A histidine in a surface loop, flanked by leucine and proline residues and lying near an arginine-rich helix, marked the binding site on the target, a 1-acyl-sn-glycerol-3-phosphate acyltransferase from a Vulcanimicrobiota bacterium. The binder was an antibody Fv. All structures and binding changes described here were computed, and none was measured in the laboratory.

Target: MTAIYRFGRGVCRLMLLPWRVRALGIERVPLHGPLIVAANHISYLDPPALGIYLPRMLHYMAKRELFAVPGLGAAIAAVGAYPVDRGGNPMAAIRRSVEVLREGKAIAIFPEGTRNFDGRAPIQSGVSLLASLARAPVVPACIVGSDRARRLARVTVVYGEPLLDACANGLAREDIEPFAQRVMAAIRALRAEAA

Starting design: VH: QVQLQQSGAELARPGASVKLSCKASGYTLTDVYIQWLKQRPGQGLEWIGAIYLETGHTKFTQKFKDKATLTADKSSTTAYMQLSSLASEDSAVYYCAREDPIDDDDEYWGQGTTLTVSS VL: QAVVTQESALTTSPGETVTLTCRSSTGAIGNGNYANWVQEKPDHLFTGLIGGTKNRFPGVPARFSGSLIGDKAALIITGAQTEDEAIYFCALPYGFTVVFGGGTKLTVL

Here is the predicted structure of the unmutated complex.
């Protein structure tokens, strides 16, 4: 329900006030249809920071077992979480995310798979597979300043131009890894706009 | 129920400027777009651009980037479009429409404002 | 520039099913883009019908549906009614902008 989502987003905006979150490049974000927002992930602030000023409802993967916890499952579902099985078969998470995309929704993807505190996390091709299977555009986003969250440094989110490579015909197998690298390069290049 | 009330008909001379308004009333959200459209007699709709009420950022069709300026007053949920350097081809009915990108559950249209540019 | 093409006029009868189509000059309408449908009734009354190719807006009668047929988007009116006589516009996004078709005048006799 969108009223509940707007309420939850308002709560997140209040909680993030000390970091004076700002968003740049909002005008680049497609308003309708399947969308992948791919961002770097350094801090636990990054998922809420990515979504609180995005014009669209942004959906996030969450472990399936969280949805069985009384009260918690309903709360996270209301703010855009969808259940995936993350512990075993990565293709199950991909298929679930493709289903969400095919409903015309926007999802958040962190291509490195984990928070990247030192830049050593391996690039994962999941973003390419999702884009290919869902024929979805990918908006790169760069989150800047969240690594200094304990010092209340300003957090800036920069949205980039959509990558449309997969929209017409998906991606050829040989393009899966290069596209993931192109997404990561686009994310990194956006850091300069946060200055 | 959301209602979009547009300003009244305008008559202008070539070279002048005009400012059209679009006020949203009823259930008033600020995290929505107000988009602007042009319809000349016997022709289809042209999408001019949109403004996000919450931040004031704008998007335009390239044709209208230098013709139209979009602004908004968030506190009154009113959007404005200024058309500059008016010419005869600017004579049209101009519509505003509210788009909610979060819920896709509504799209509300204003009644239109007729602009006539004549010498 | 992209062009969106629609039938100029269609005639149907009450209770019949009618299909309006929408074609993009830049290629097939599919997962990578989408079509919106808007109804114009007399006195410039515009009502949004369909977003995202097939998602009916709340309050829109169930007889209206959207789909893909080949390379085109389609607005299907199942069991047309006399109040459905109107002009129907298709809108397609191209990057950050939106392009409208010329509109289809539906006559219900």

Heavy- and light-chain residues carry the prefixes H: and L:, target residues have no prefix, and numbering is sequential along each chain. Each step was compared with the baseline, the best design up to that point.

## Step 1: H:D104S

H:D104, in CDR-H3, formed a hydrogen bond with the loop histidine, H32. Its replacement by serine was predicted to be severely damaging, and the baseline was kept. The complex could not be modelled reliably, so no new contacts could be assigned. A shorter, neutral side chain may have been unable to sustain the bond.

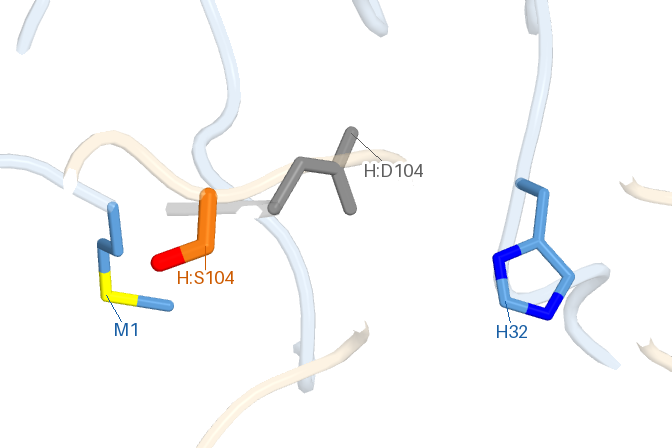
H:D104S with target M1 and H32, showing the old side chain in gray, the new one in orange and target residues in blue. These views use one predicted model apiece and draw its polar contacts as dashes; the discussion ignores those that don't recur across predictions.

## Step 2: L:G32A

L:G32, in CDR-L1, only grazed R135 and C167. Alanine was predicted to boost binding and entered the baseline. It rested against L164 and C167, while H:E54 gained contact with R13. The added methyl group probably supplied nonpolar surface where glycine had offered little.

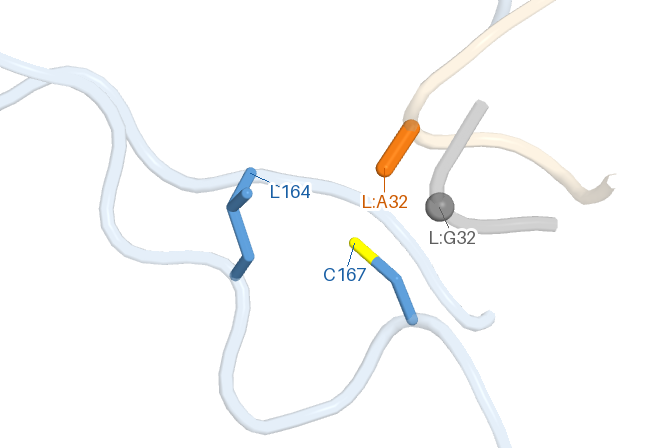
L:G32A with L164 and C167, the old binder superimposed on the new pose.

## Step 3: H:D103E

H:D103, in CDR-H3, made marginal contact with T2 and R6. Glutamate was predicted to be tolerated, without benefit, and was not adopted. The longer acid formed a salt bridge with R6, but H:E99 lost its packing against H32 and H:I102 lost T2. These changes may have offset one another.

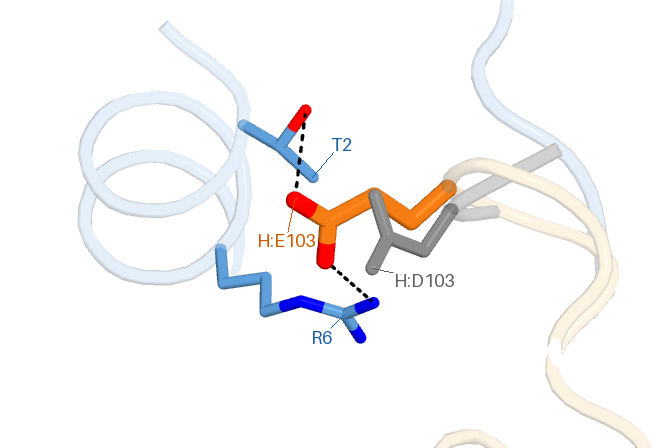
H:D103E with T2 and R6.

## Step 4: H:D31H

H:D31, in CDR-H1, lay against R6 and formed a salt bridge with it. The histidine variant was expected to be a much weaker binder and was discarded. Its placement on the target was too uncertain to interpret. Removing a negative charge beside the helix bearing R6, R9 and R13 was a plausible cause.

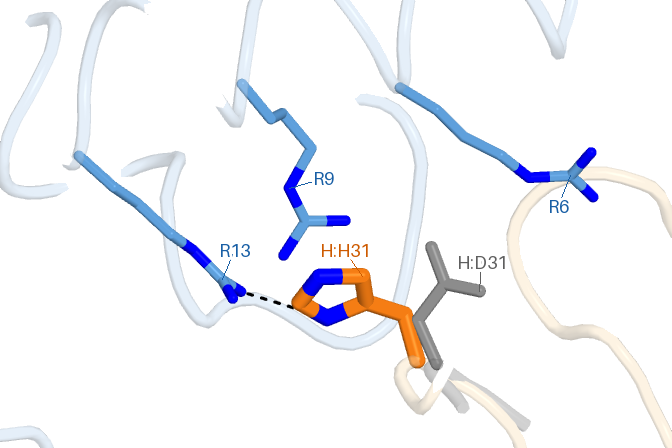
H:D31H with R6, R9 and R13.

## Step 5: H:Y52W

H:Y52, in CDR-H2, packed against P55. Tryptophan was predicted to diminish binding sharply, so tyrosine stayed. The new ring still touched P55, and H:I102 gained P55 while losing T2. These modest differences did not explain the size of the effect, although the larger ring may have fitted poorly.

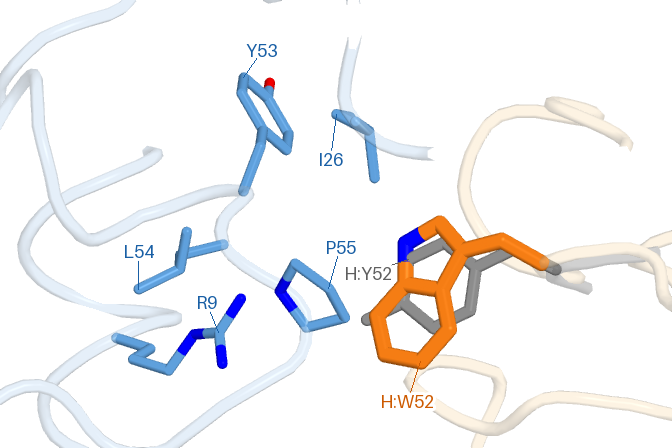
H:Y52W with R9, I26, Y53, L54 and P55.

## Step 6: L:G95M

L:G95, in CDR-L3, had no persistent contact with the target. Methionine was predicted to be advantageous and was carried forward. Its side chain lay against P30, P137 and L164, and its backbone hydrogen-bonded to that of L31.

The pose shifted as well. Framework residue H:W47 met L31, H:H57 gained contact with E27, and H:K59 exchanged packing against E27 for a hydrogen bond to its backbone. Contacts of H:E54 with R13 and H:P101 with L31 were lost. The flexible, nonpolar methionine probably helped by covering a hydrophobic patch that glycine could not reach.

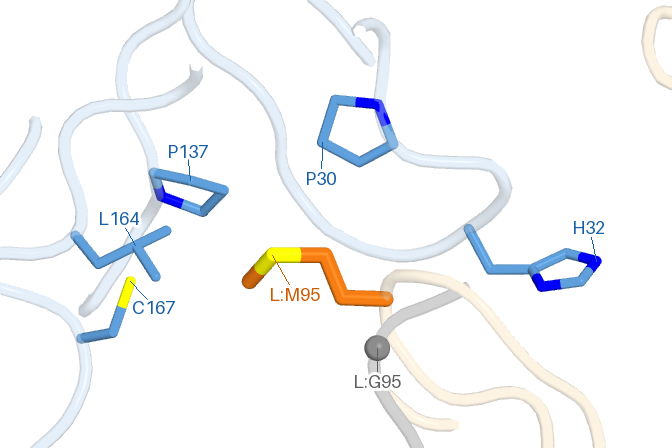
L:G95M with P30, H32, P137, L164 and C167, the old binder superimposed on the new pose.

## Step 7: H:D103E

In the updated baseline, H:D103 touched T2 and hydrogen-bonded to it. Glutamate was again predicted to be tolerated with no clear gain, and aspartate was retained. It preserved both interactions and added a hydrogen bond to the backbone of A3, while H:D31 gained a backbone hydrogen bond to R6 and a salt bridge with R13. Either acid appeared adequate here, and the extra polar contacts brought no evident advantage.

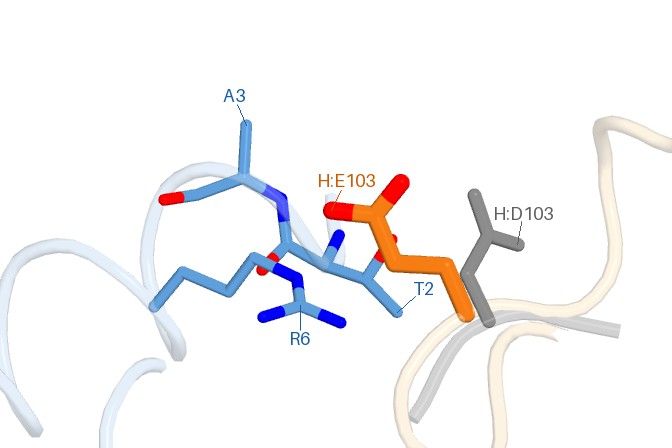
H:D103E with T2, A3 and R6.

## Step 8: L:P93Q

L:P93, in CDR-L3, sat against H32. Glutamine was predicted to be highly damaging and was rejected. It hydrogen-bonded to H32, but the pose moved. H:D31 switched its salt bridge from R6 to R13, H:T55 met I26 and Y53, H:W47 left L31, and H:K59 lost its bond to the E27 backbone. The rigid proline may have held the loop in a shape that supported the wider interface.

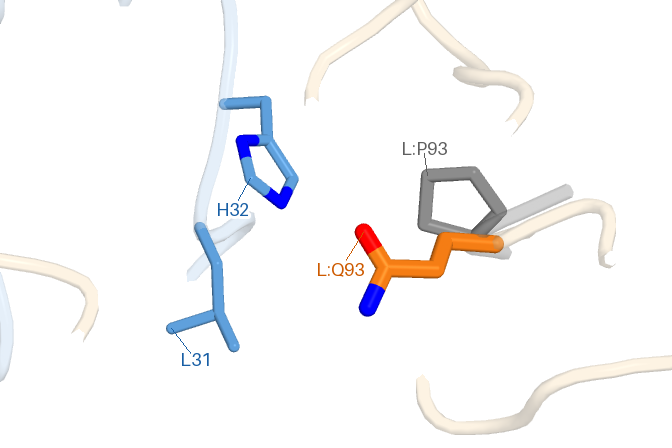
L:P93Q with L31 and H32, the old binder superimposed on the new pose.

## Step 9: H:D31Y

This edit placed tyrosine where H:D31 formed its salt bridge with R6. It was predicted to diminish binding, and the baseline stood. Tyrosine leaned on R13 and hydrogen-bonded to it, but H:L29 and H:I102 both lost contact with R6. Together with the histidine result, this suggested that an aromatic ring could not stand in for the acid.

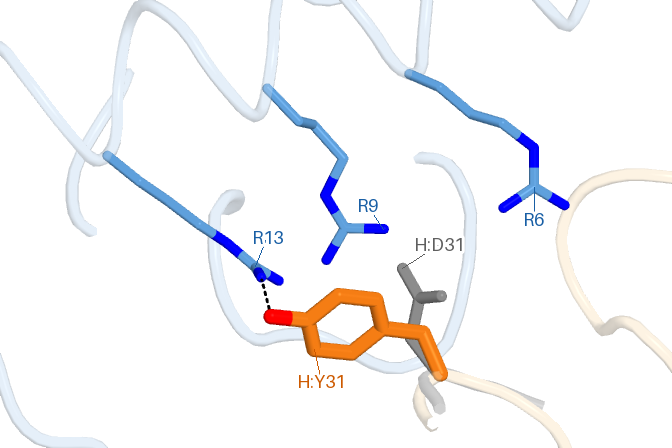
H:D31Y with R6, R9 and R13.

## Step 10: H:Y52I and H:D100R

H:Y52 contacted P55, and H:D100, in CDR-H3, formed a salt bridge with R6. The double variant was expected to be a far weaker binder and was set aside. Isoleucine still reached P55, whereas arginine found no stable partner. H:W47 also lost L31, H:H57 lost E27 and H:P101 lost P55. Charge reversal near R6 was a likely contributor, but its effect could not be separated from the loss of tyrosine.

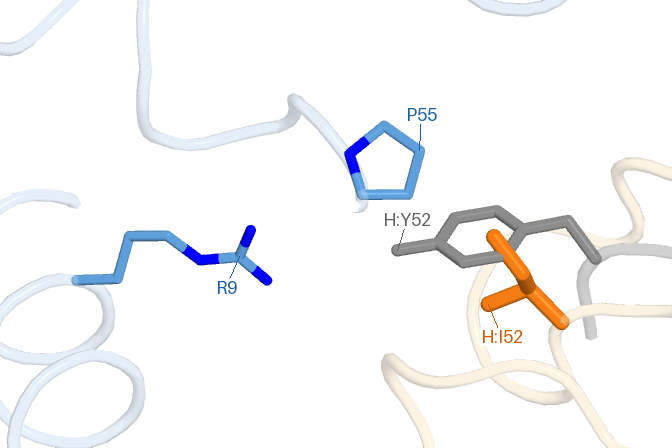
H:Y52I with R9 and P55.

## Step 11: H:H57N

H:H57, in CDR-H2, spanned I26 and E27. With asparagine, the design was expected to be a weaker binder, so histidine remained. Asparagine kept only I26. H:D31 traded R6 for R13 and H:I102 lost R6 and R56, although H:Y52 gained a hydrogen bond to R9 and H:E54 met R13. The smaller side chain perhaps covered too little surface to hold the neighboring loops in place.

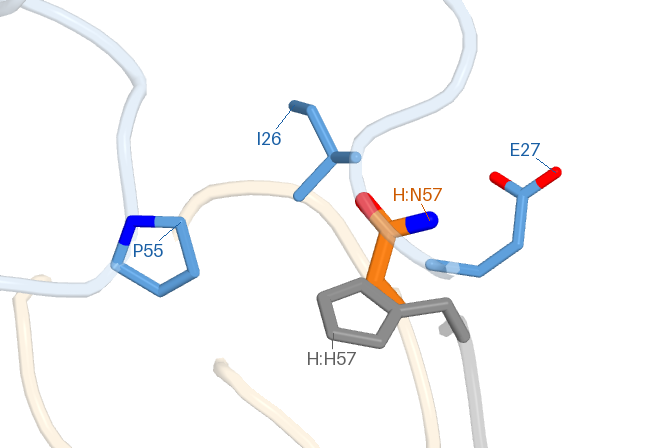
H:H57N with I26, E27 and P55.

## Step 12: L:N31Q

L:N31, in CDR-L1, brushed R102, E103 and G104. Glutamine was predicted to leave binding essentially unchanged and was not taken forward. It stayed in slight contact with R102 and E103, while H:W47 lost L31. This peripheral position seemed to contribute little with either amide.

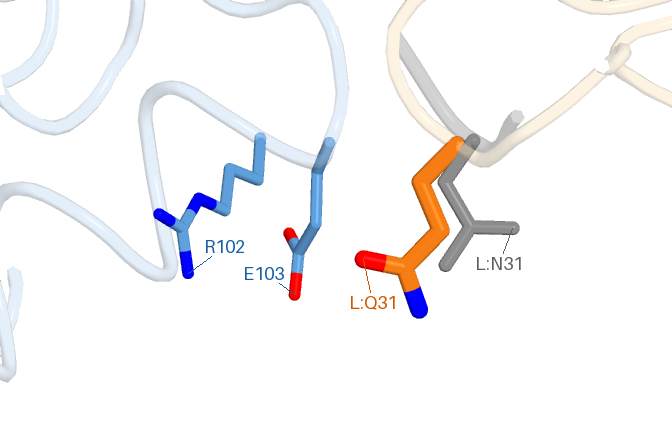
L:N31Q with R102 and E103.

## Step 13: L:F96D and L:V98A

In CDR-L3, L:F96 rested on P30 and L:V98 lightly touched H32. Together the edits were predicted to be damaging, and neither was kept. Neither new residue engaged the target consistently, and the pose shifted. H:W47 lost L31, and H:K59 lost its bonds to the backbones of E27 and V29. In exchange, H:P101 met L31, and L:N31 reached P34 and the A134 backbone. An acid was probably a poor replacement for an aromatic ring against proline, though the smaller residue at L:98 may also have mattered.

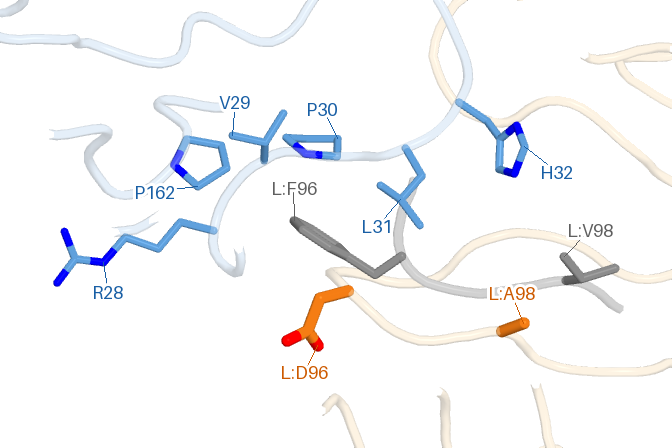
L:F96D and L:V98A with R28, V29, P30, L31, H32 and P162.

## Step 14: H:Y33F

H:Y33, in CDR-H1, lay across L31 and P55. Phenylalanine was predicted to be tolerated but no better, leaving the baseline as it was. It maintained both contacts, which suggested that the hydroxyl was dispensable. Elsewhere, H:D31, H:Y52 and H:E54 gained interactions with R6, R9 and R13, respectively, while H:W47 lost L31 and H:K59 lost its bond to the V29 backbone.

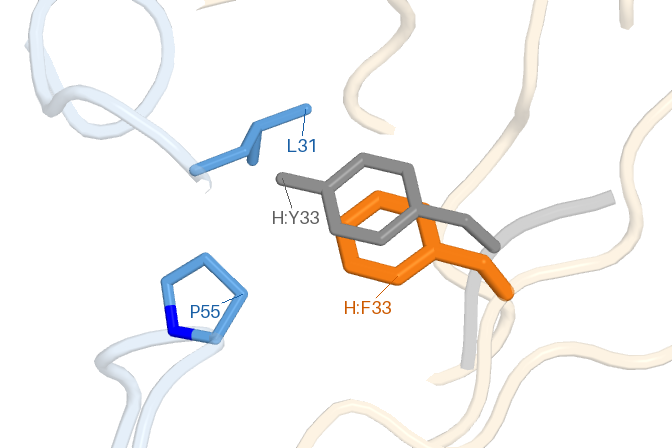
H:Y33F with L31 and P55.

## Step 15: L:Y34H and L:Y94L

L:Y34, in CDR-L1, skimmed H32, and the backbone of L:Y94, in CDR-L3, hydrogen-bonded to the same residue. The pair of edits was predicted to boost binding, and both joined the baseline. L:H34 made only faint contact with E103 and G104, L:L94 preserved the backbone bond, and H:K59 lost its bond to V29. The contacts did not account for the gain, and neither edit could be credited alone.

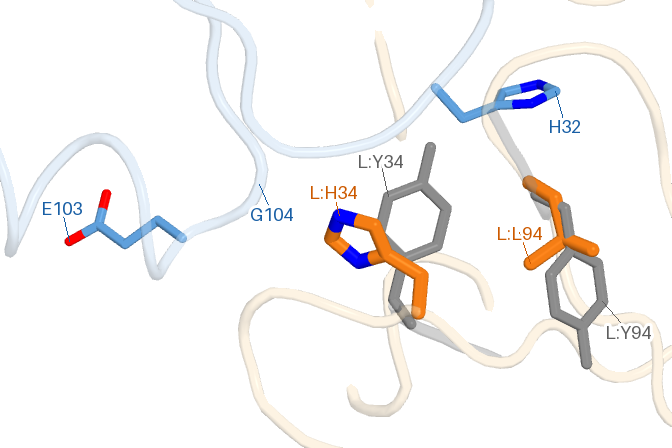
L:Y34H and L:Y94L with H32, E103 and G104.

## Final design and target preferences

The best design combined L:G32A, L:Y34H, L:Y94L and L:G95M with an unchanged heavy chain. Its interface was modelled with confidence, and it was expected to be a much stronger binder than the starting design.

Final design: VH: QVQLQQSGAELARPGASVKLSCKASGYTLTDVYIQWLKQRPGQGLEWIGAIYLETGHTKFTQKFKDKATLTADKSSTTAYMQLSSLASEDSAVYYCAREDPIDDDDEYWGQGTTLTVSS VL: QAVVTQESALTTSPGETVTLTCRSSTGAIGNANHANWVQEKPDHLFTGLIGGTKNRFPGVPARFSGSLIGDKAALIITGAQTEDEAIYFCALPLMFTVVFGGGTKLTVL

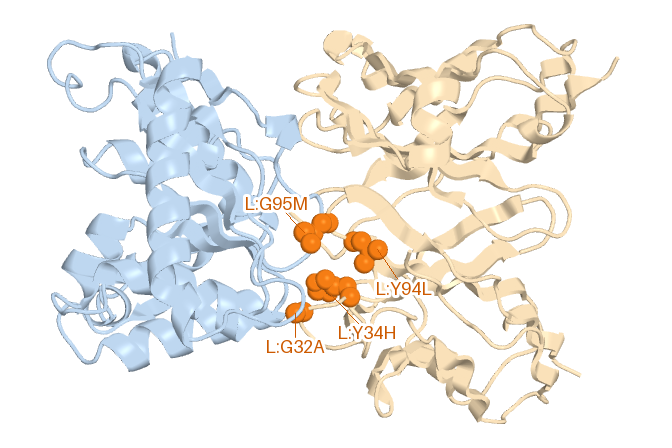
The final complex, with the target in pale blue, the binder in pale orange and side chains differing from the start as orange spheres.

The predictions favored nonpolar side chains where the light chain had offered only glycine: methionine at L:95, against P30, P137 and L164, and alanine at L:32, which finally rested on P34. They also favored keeping rings at H:33 over L31 and P55 (tyrosine or phenylalanine), at H:52 against P55 (tyrosine), at H:57 beside I26 and E27 (histidine) and probably at L:96 against P30.

On the helix, the favored arrangement placed acids at H:31 and probably H:100 opposite R6, with either acid at H:103 beside T2. H32 was held by H:E99, L:P93 and the backbone of L:94. Aspartate was preferred to serine at H:104, although it made no steady target contact in the final model.

The predictions argued against removing those acids, enlarging H:Y52 to tryptophan, or exchanging L:P93 or H:H57 for an amide side chain. A new hydrogen bond or salt bridge was not in itself enough to improve predicted binding, particularly when established contacts with R6, E27 or L31 were lost along the way.